Q: Which surface of the target does this binder cover?

A: The target is acylphosphatase, and the binder, a nanobody, lies across two of its helices, reaching a neighboring strand and a loop near the N-terminus. Every structure and outcome here is a computational prediction about that interface, not a measurement.

Q: These are the starting sequences, each numbered sequentially, with no antibody numbering scheme.

Target: MSDGAGHDAAVRVHVTVSGMVQGVGYRYFTVTEARKLGLAGWVRNLMNGDVELEAQGARSDVAMLISRLKLGPAWSDVHRVAVDETPLRGDDNGFRVRGY

Binder: QVQLQESGGGLVQPGGSLRLSCAASGFTFSEFAMSWVRQAPGEGREWVSGISGGRGNKQYADSVKGRFTIARDNVKNTLYLLMDSLKSDDTAVYYCAKADLVITRGPLELIDSWGQGTQVTVSS

A model of the two together, with the target as the first chain:
């Protein structure tokens, strides 16, 4: 199976999303969209009301996930999305909701 | 400098069709994820559809799935949204958007570039 010549190197990001983002299906939204993009990682709620996630995959797919997260699902109100690059990991099991 | 120019909006009846175009310049179009985002009057922006760089993976909001088709032409540097079976709820300004992760010495920045938008009105 050949891959396309335009594949970019993988990136891993840590993301914190602030706003009215808990209790509105944000984690399910995140898992669903990340899986469609073939990304690995996880998402969880934080005690302070934020949503935290890590996502790993092709740079343009990660950028697309984050762009969607800035808009969020219906009834969410995203105020801030903070993104940091982190080292690549090999220990994810797809993309899942993670516990605390 | 990144430039995005949307066109193809207009007034249509419910059940009608439109094709939106977005001419892109100032960057290597094929390398970047592109999306359509819409904003109805008095409402927040809603992500409609996206297409990744490289493999061209397509994604759709549930509200438009089965009715809208995103496509890109990497030779003409043009993004498209083919809209069928239009409903009054589709009335909005539609924006073409580019997302880029820019590595700095500190945090990454997600740079969103947007066009000026094209109005779609689905009137009864």
């Amino acid at each position: 199976m050949s891959d396309g010549a335009g594949h970019d190197a993988a990136v891993r990001v840590h993301v914190t999303v602030s706003g009215m983002v808990q209790g509105v299906g944000y984690r399910y939204f995140t898992v669903t969209e990340a899986r469609k993009l073939g990304l690995a990682g996880w998402v969880r709620n934080l005690m302070n009301g934020d949503v935290e996630l890590e996502a790993q995959g092709a740079r343009s797919d990660v950028a697309m996930l984050i762009s969607r997260l800035k808009l969020g699902p219906a009834w969410s109100d995203v105020h801030r999305v903070a993104v940091d690059e982190t080292p690549l990991r090999g220990d994810d099991n797809g993309f899942r909701v993670r516990g605390y | 400098q990144v430039q995005l120019q949307e066109s193809g909006g207009g007034l249509v009846q419910p059940g009608g069709s439109l094709r939106l175009s977005c001419a892109a310049s100032g960057f290597t179009f094929s390398e970047f994820a592109m999306s359509w985002v819409r904003q109805a009057p008095g409402e927040g922006r809603e992500w409609v559809s996206g297409i990744s760089g490289g493999r061209g993976n397509k994604q759709y909001a549930d509200s438009v799935k089965g009715r809208f088709t995103i496509a890109r032409d990497n030779v003409k540097n043009t993004l498209y949204l083919l809209m069928d079976s239009l409903k009054s709820d589709d009335t909005a300004v539609y924006y073409c958007a580019k997302a880029d992760l820019v590595i700095t010495r500190g945090p990454l920045e997600l740079i969103d570039s947007w066009g000026q938008g094209t109005q779609v009105t689905v009137s009864s």

How are substitutions compared?

A: Each step alters the best binder so far, called the template, and is judged against it. Substitutions carry forward only when the variant becomes the template.

Q: Does changing Gln59 to Glu and Leu108 to Phe damage the interface?

A: Yes, predicted binding suffers. In the template, Gln59 in CDR2 hydrogen-bonds to the backbone of target Lys36, while Leu108 in CDR3 pairs backbones with target Val83. The variant cannot be placed reliably, so its contacts are unknown.

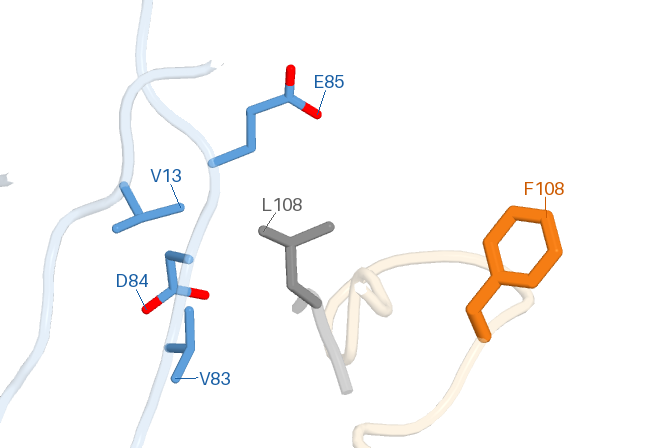
Leu108 to Phe is overlaid on the template's pose beside target Val83 and Glu85, with the old side chain gray, the new orange and target residues blue. Here and below, any dashes link polar atoms that lie close in one sampled model; only those that persist from model to model count as bonds in the text.

Q: What would you expect from Ser52 to Asp with Val102 to Ile?

A: Expect much weaker binding. Ser52 hydrogen-bonds to target Asp61, whereas Val102 only grazes target Arg59. No dependable pose emerges, plausibly because the new carboxylate would face another negative charge.

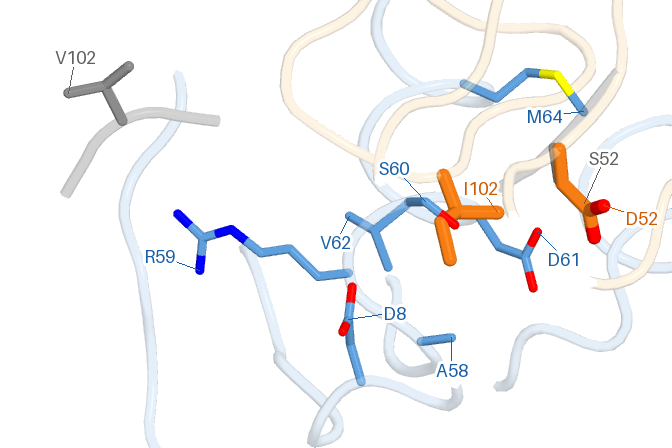
Ser52 to Asp and Val102 to Ile are overlaid on the template's pose near target Asp61 and Arg59.

Q: With Ser52 to Glu and Gln59 to Tyr, would the binder lose grip?

A: Yes, its predicted grip loosens greatly, and its placement is uncertain. An acid again faces target Asp61, and tyrosine may fit poorly beside target Lys36 and Leu37. Either could be responsible.

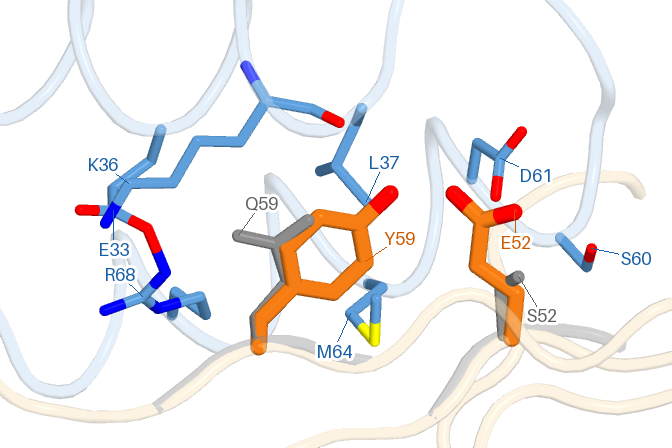
Ser52 to Glu and Gln59 to Tyr are overlaid on the template's pose near target Lys36, Leu37 and Asp61.

Q: Is the binder improved by Gly54 to Ser and Arg55 to His?

A: It appears so, by a large predicted margin, and this becomes the template. Gly54 only brushes target Gly6, but Ser54 hydrogen-bonds to target Asp8 through both backbone and side chain. Position 55 trades a hydrogen bond with target His7 for one with Asp61. Binder Asn57 gains a bond to the backbone of target Leu37, although Gln59 releases target Lys36. Compact hydrogen-bond donors seem to suit these aspartates, but neither substitution can be credited alone.

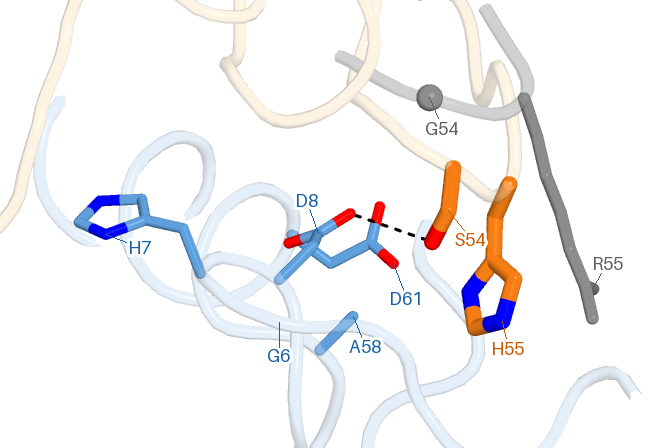
Gly54 to Ser and Arg55 to His appear with target His7, Asp8 and Asp61.

Q: How does Asn57 to Ser with Leu108 to Ile stack up against the template?

A: Behind it, as modelled. Asn57 bonds to both target Leu37 and Asp61, while serine, probably too short, makes no lasting contact. Ile108 still rests against target Val83 and Glu85 but loses the backbone pairing.

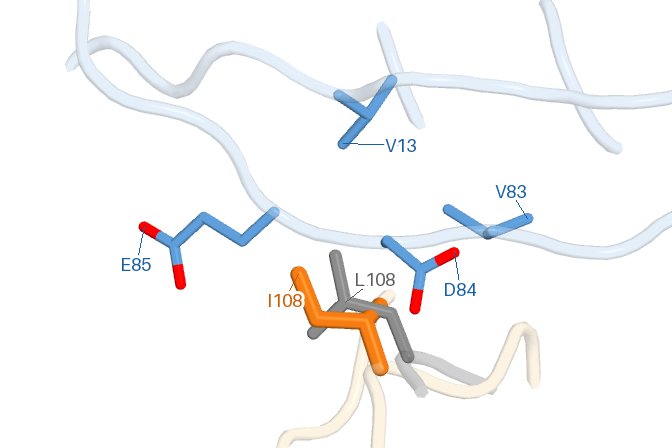
Leu108 to Ile appears with target Val83, Asp84 and Glu85.

Q: Do Glu31 to Asp and Leu101 to Asn harm the interface?

A: Yes, predicted binding suffers badly. Asp31 in CDR1 stays against target His7 and adds bonds to that loop's backbone. However, Asn101 gives up leucine's packing against target Val62, Ala63 and Ile66, and the binder shifts. A polar amide probably suits that hydrophobic patch poorly.

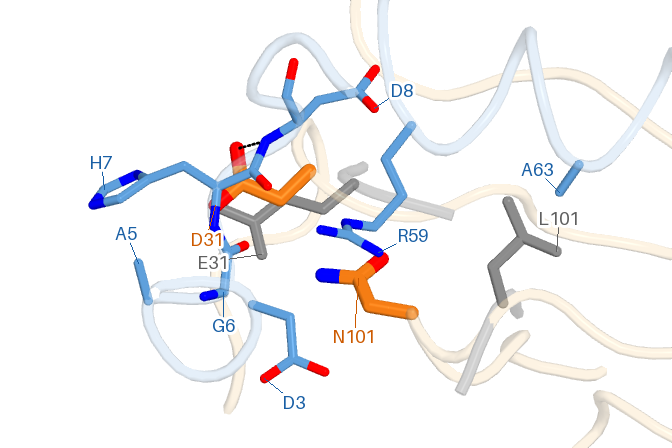
Glu31 to Asp and Leu101 to Asn appear with target His7, Asp8, Arg59 and Ala63.

Q: What should I expect from Phe32 to Tyr and Leu110 to Phe?

A: Expect weaker binding. Either ring at 32 meets target His7, and Phe110 adds target Ile66 to leucine's helix contacts. Meanwhile, binder Ser52 loses its packing and Asn57 its bond to target Leu37, so the added bulk may unsettle CDR2.

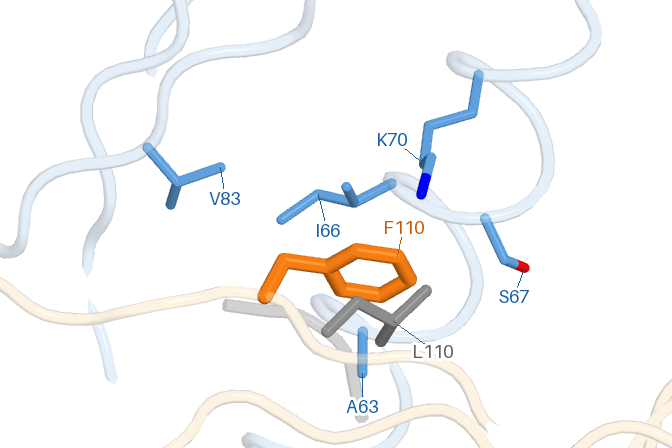
Leu110 to Phe appears with target Ala63, Ile66, Ser67 and Lys70.

Q: Would Ile51 to Glu with Pro107 to His loosen the binder's hold?

A: Yes, its computed hold loosens. Before and after, position 51 only skims target Met64, and position 107 the target strand. Contacts elsewhere are both gained and lost, offering no clear explanation.

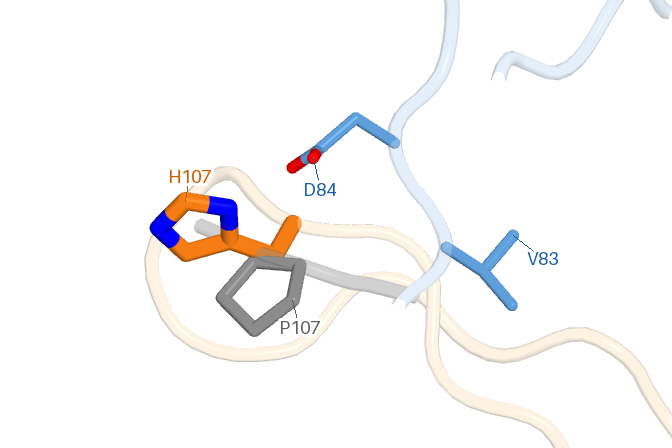
Pro107 to His appears beside target Val83 and Asp84.

Q: Do Ala33 to Arg and Gln59 to Asp improve the binder?

A: It appears not; predicted binding worsens sharply, with no trustworthy pose. Ala33 sits against target Ser60 and Met64, where arginine may not fit. In this template Gln59 hydrogen-bonds to target Glu33, which could repel aspartate.

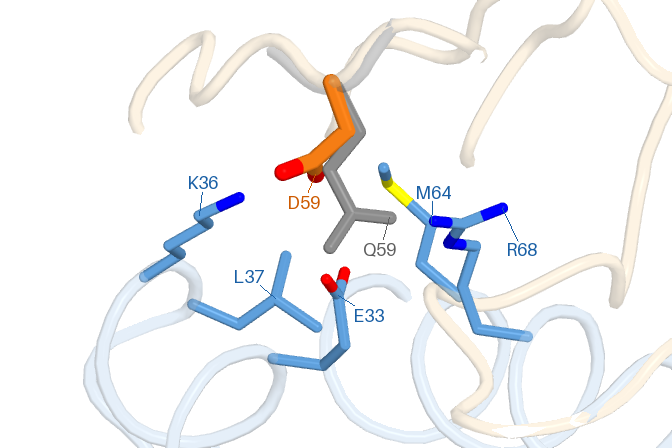
Gln59 to Asp is overlaid on the template's pose near target Glu33, Leu37 and Met64.

Q: Where does Phe32 to Leu with Gly106 to Met stand against the template?

A: Far behind, by prediction. Leu32 loses the ring's contact with target His7, and Met106 finds no stable partner where glycine brushes target Asp84. Binder His55 also loses its bond to target Asp61, suggesting that the disturbance spreads into CDR2.

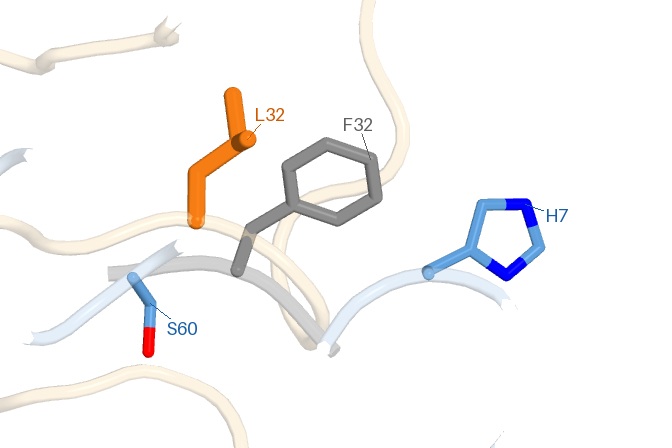
Phe32 to Leu appears with target His7 and Ser60.

Q: Is the interface damaged by Ser54 to His and Ile103 to Arg?

A: Yes, binding is predicted to suffer. Arg103 forms a salt bridge with target Glu85, which isoleucine hardly reaches. But His54 lies against target Asp8 without serine's hydrogen bonds, and Ser52 loses its bond to target Asp61. The new charge pairing apparently cannot compensate.

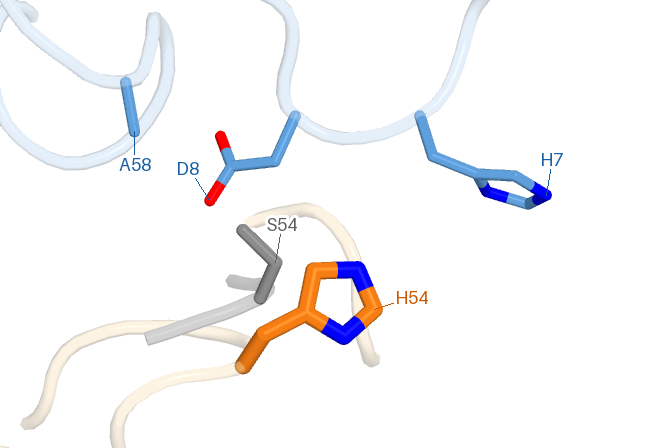
Ser54 to His appears with target His7, Asp8 and Ala58.

Q: What would you expect with Ala33 to Ser and Gly50 to Val?

A: Expect far weaker binding. Ala33 rests on target Met64, and Gly50 lies just within reach of it. The variant has no reliable placement; a hydroxyl may suit that nonpolar spot poorly, or branched valine may crowd it.

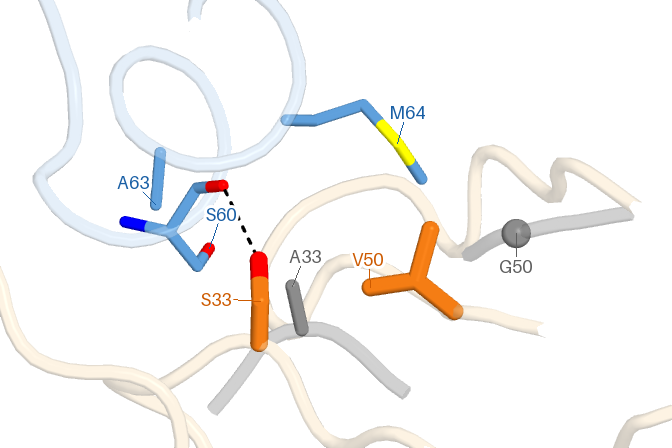
Ala33 to Ser and Gly50 to Val appear with target Ser60, Ala63 and Met64.

Q: Would the binder lose grip with Gly53 to Leu and Leu101 to Ser?

A: Yes, its modelled grip loosens greatly. Leu53 touches target His7, Asp8 and Ser60 but lacks glycine's backbone bond to Ser60, and the pose moves. Ser101 keeps none of leucine's helix contacts, again suggesting that this patch needs a hydrophobic partner.

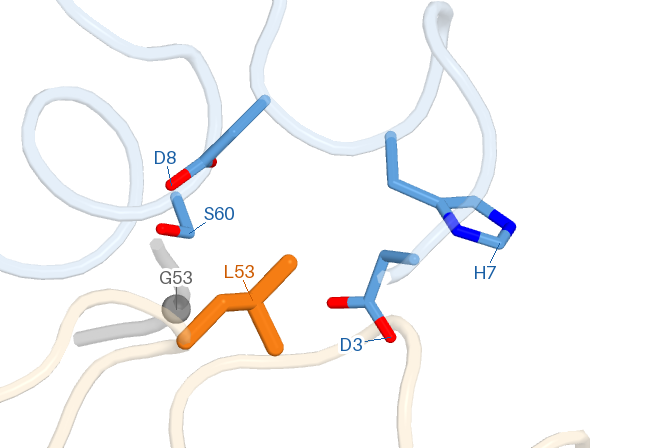
Gly53 to Leu appears with target His7, Asp8 and Ser60.

Q: Is Ser52 to Met with Leu110 to Phe an improvement?

A: It appears not; predicted binding is much worse, and no convincing pose forms. Methionine lacks the hydroxyl that serine offers target Asp61 and needs more room. Phe110 still fits against the target helix when paired with Tyr32, so suspicion falls mainly on Met52.

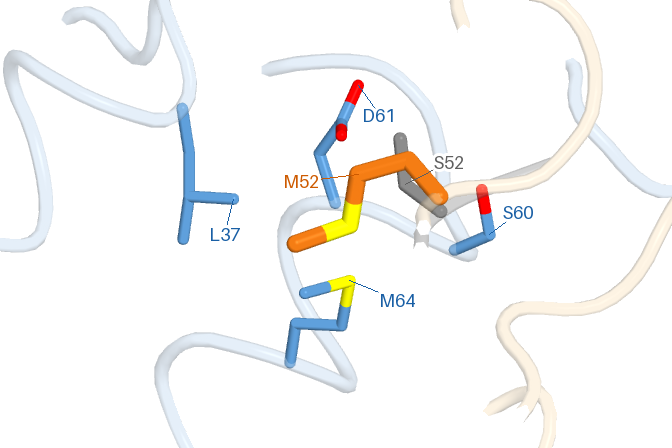
Ser52 to Met is overlaid on the template's pose near target Ser60, Asp61 and Met64.

Q: How does Gly50 to Ala with Ala99 to Leu compare with the template?

A: Ahead of it in predicted binding, so it becomes the template. Ala50 packs against target Met64, which glycine only grazes. Leu99 lightly touches target Met64 and Ser67, where alanine has no consistent contact, and binder Ser52 now meets Met64 too. Snugger packing around the methionine probably helps, though each substitution's share is unknown.

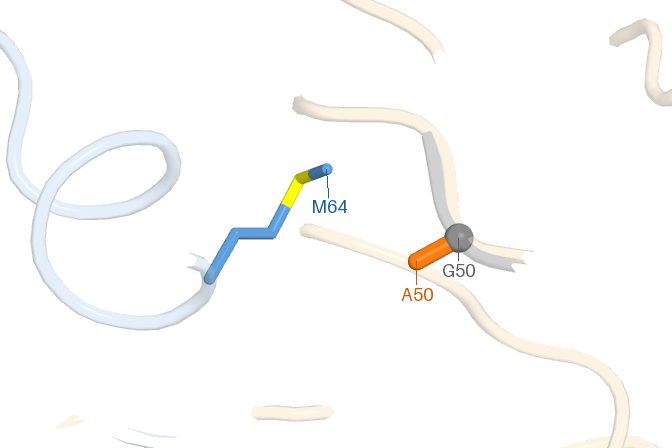
Gly50 to Ala appears beside target Met64.

Q: Do Glu31 to Arg and Leu108 to Phe hurt the interface?

A: Yes, computed binding suffers. Phe108 keeps the backbone pairing with target Val83 and reaches target Val11 and Val13. However, position 31 leaves target His7 for Gly4, and binder Leu101 and Ile103 stop packing against target Arg59. Those losses may outweigh the ring's extra reach.

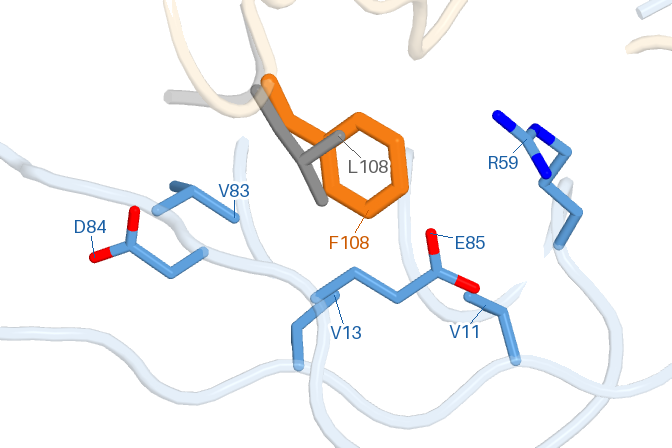
Leu108 to Phe appears with target Val11, Val13, Arg59 and Val83.

Q: What would follow from Phe32 to Asn and Ser54 to Asn?

A: Expect weaker binding. Asn32 gives up the ring's packing against target His7, and Asn54 fails to reproduce serine's hydrogen bonds to target Asp8. Both changes probably slacken the hold on that loop.

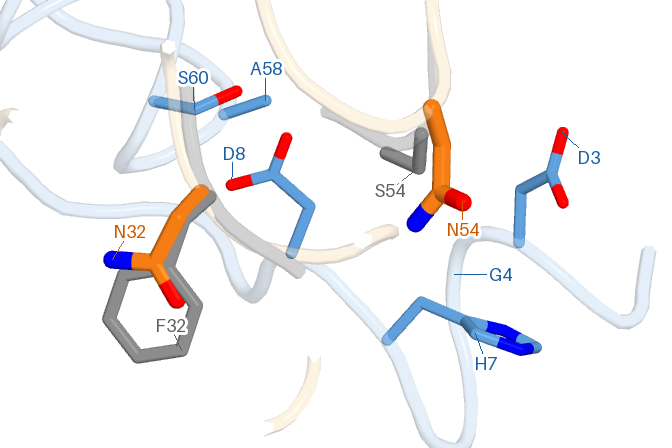
Phe32 to Asn and Ser54 to Asn appear with target His7, Asp8 and Ser60.

Q: Would Glu31 to Leu with Ile51 to Leu cost the binder grip?

A: Yes, its predicted grip loosens greatly. Position 31 still meets target His7, and position 51 still skims target Met64. Binder Ser52 and Gln59 lose some packing, but the contacts do not readily explain so large a drop.

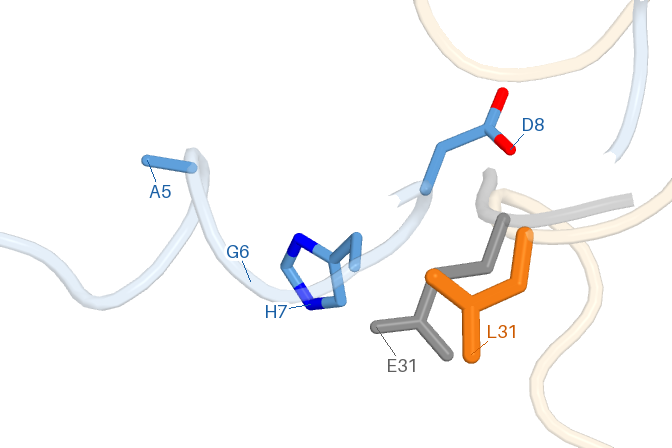
Glu31 to Leu appears with target Gly6, His7 and Asp8.

Q: Which design ranks best overall?

A: The one carrying Gly50 to Ala, Gly54 to Ser, Arg55 to His and Ala99 to Leu. Its predicted binding is far better than the start's, and its interface is modelled with confidence.

Its sequence: QVQLQESGGGLVQPGGSLRLSCAASGFTFSEFAMSWVRQAPGEGREWVSAISGSHGNKQYADSVKGRFTIARDNVKNTLYLLMDSLKSDDTAVYYCAKLDLVITRGPLELIDSWGQGTQVTVSS

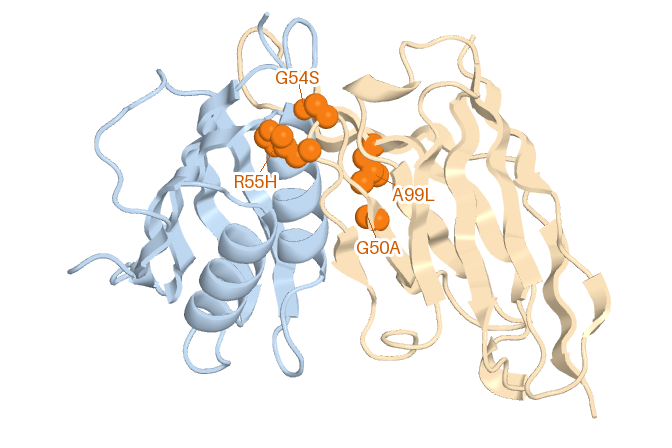
The whole complex shows the target in pale blue and the binder in pale orange, with side chains that differ from the start as orange spheres.

Q: What does this target want from a binder?

A: The predictions favor a compact, polar CDR2: Ser52, His55 and Asn57 bonding to target Asp61, Ser54 to target Asp8, and the backbone of Gly53 to target Ser60. Neutral Gln59 suits target Glu33. Around target Met64 they favor small nonpolar side chains, Ala33 and Ala50, with Leu99 at the edge.

In CDR3 they favor leucines, with Leu101 and Leu110 covering the target helix around Ile66, and Leu108 pairing backbones with target Val83. Binder Glu31 and Phe32 rest against target His7, and framework Trp47 against target Arg68 and Leu71.

Because substitutions come in pairs, preferences at single positions remain inferences. With that caution, the predictions argue against acids at binder positions 52 and 59, bulk at 33 and 52 through 54, polar residues at 101, and losing the ring at 32. Extra contacts elsewhere seldom seem to pay when they come at the cost of CDR2's hydrogen bonds.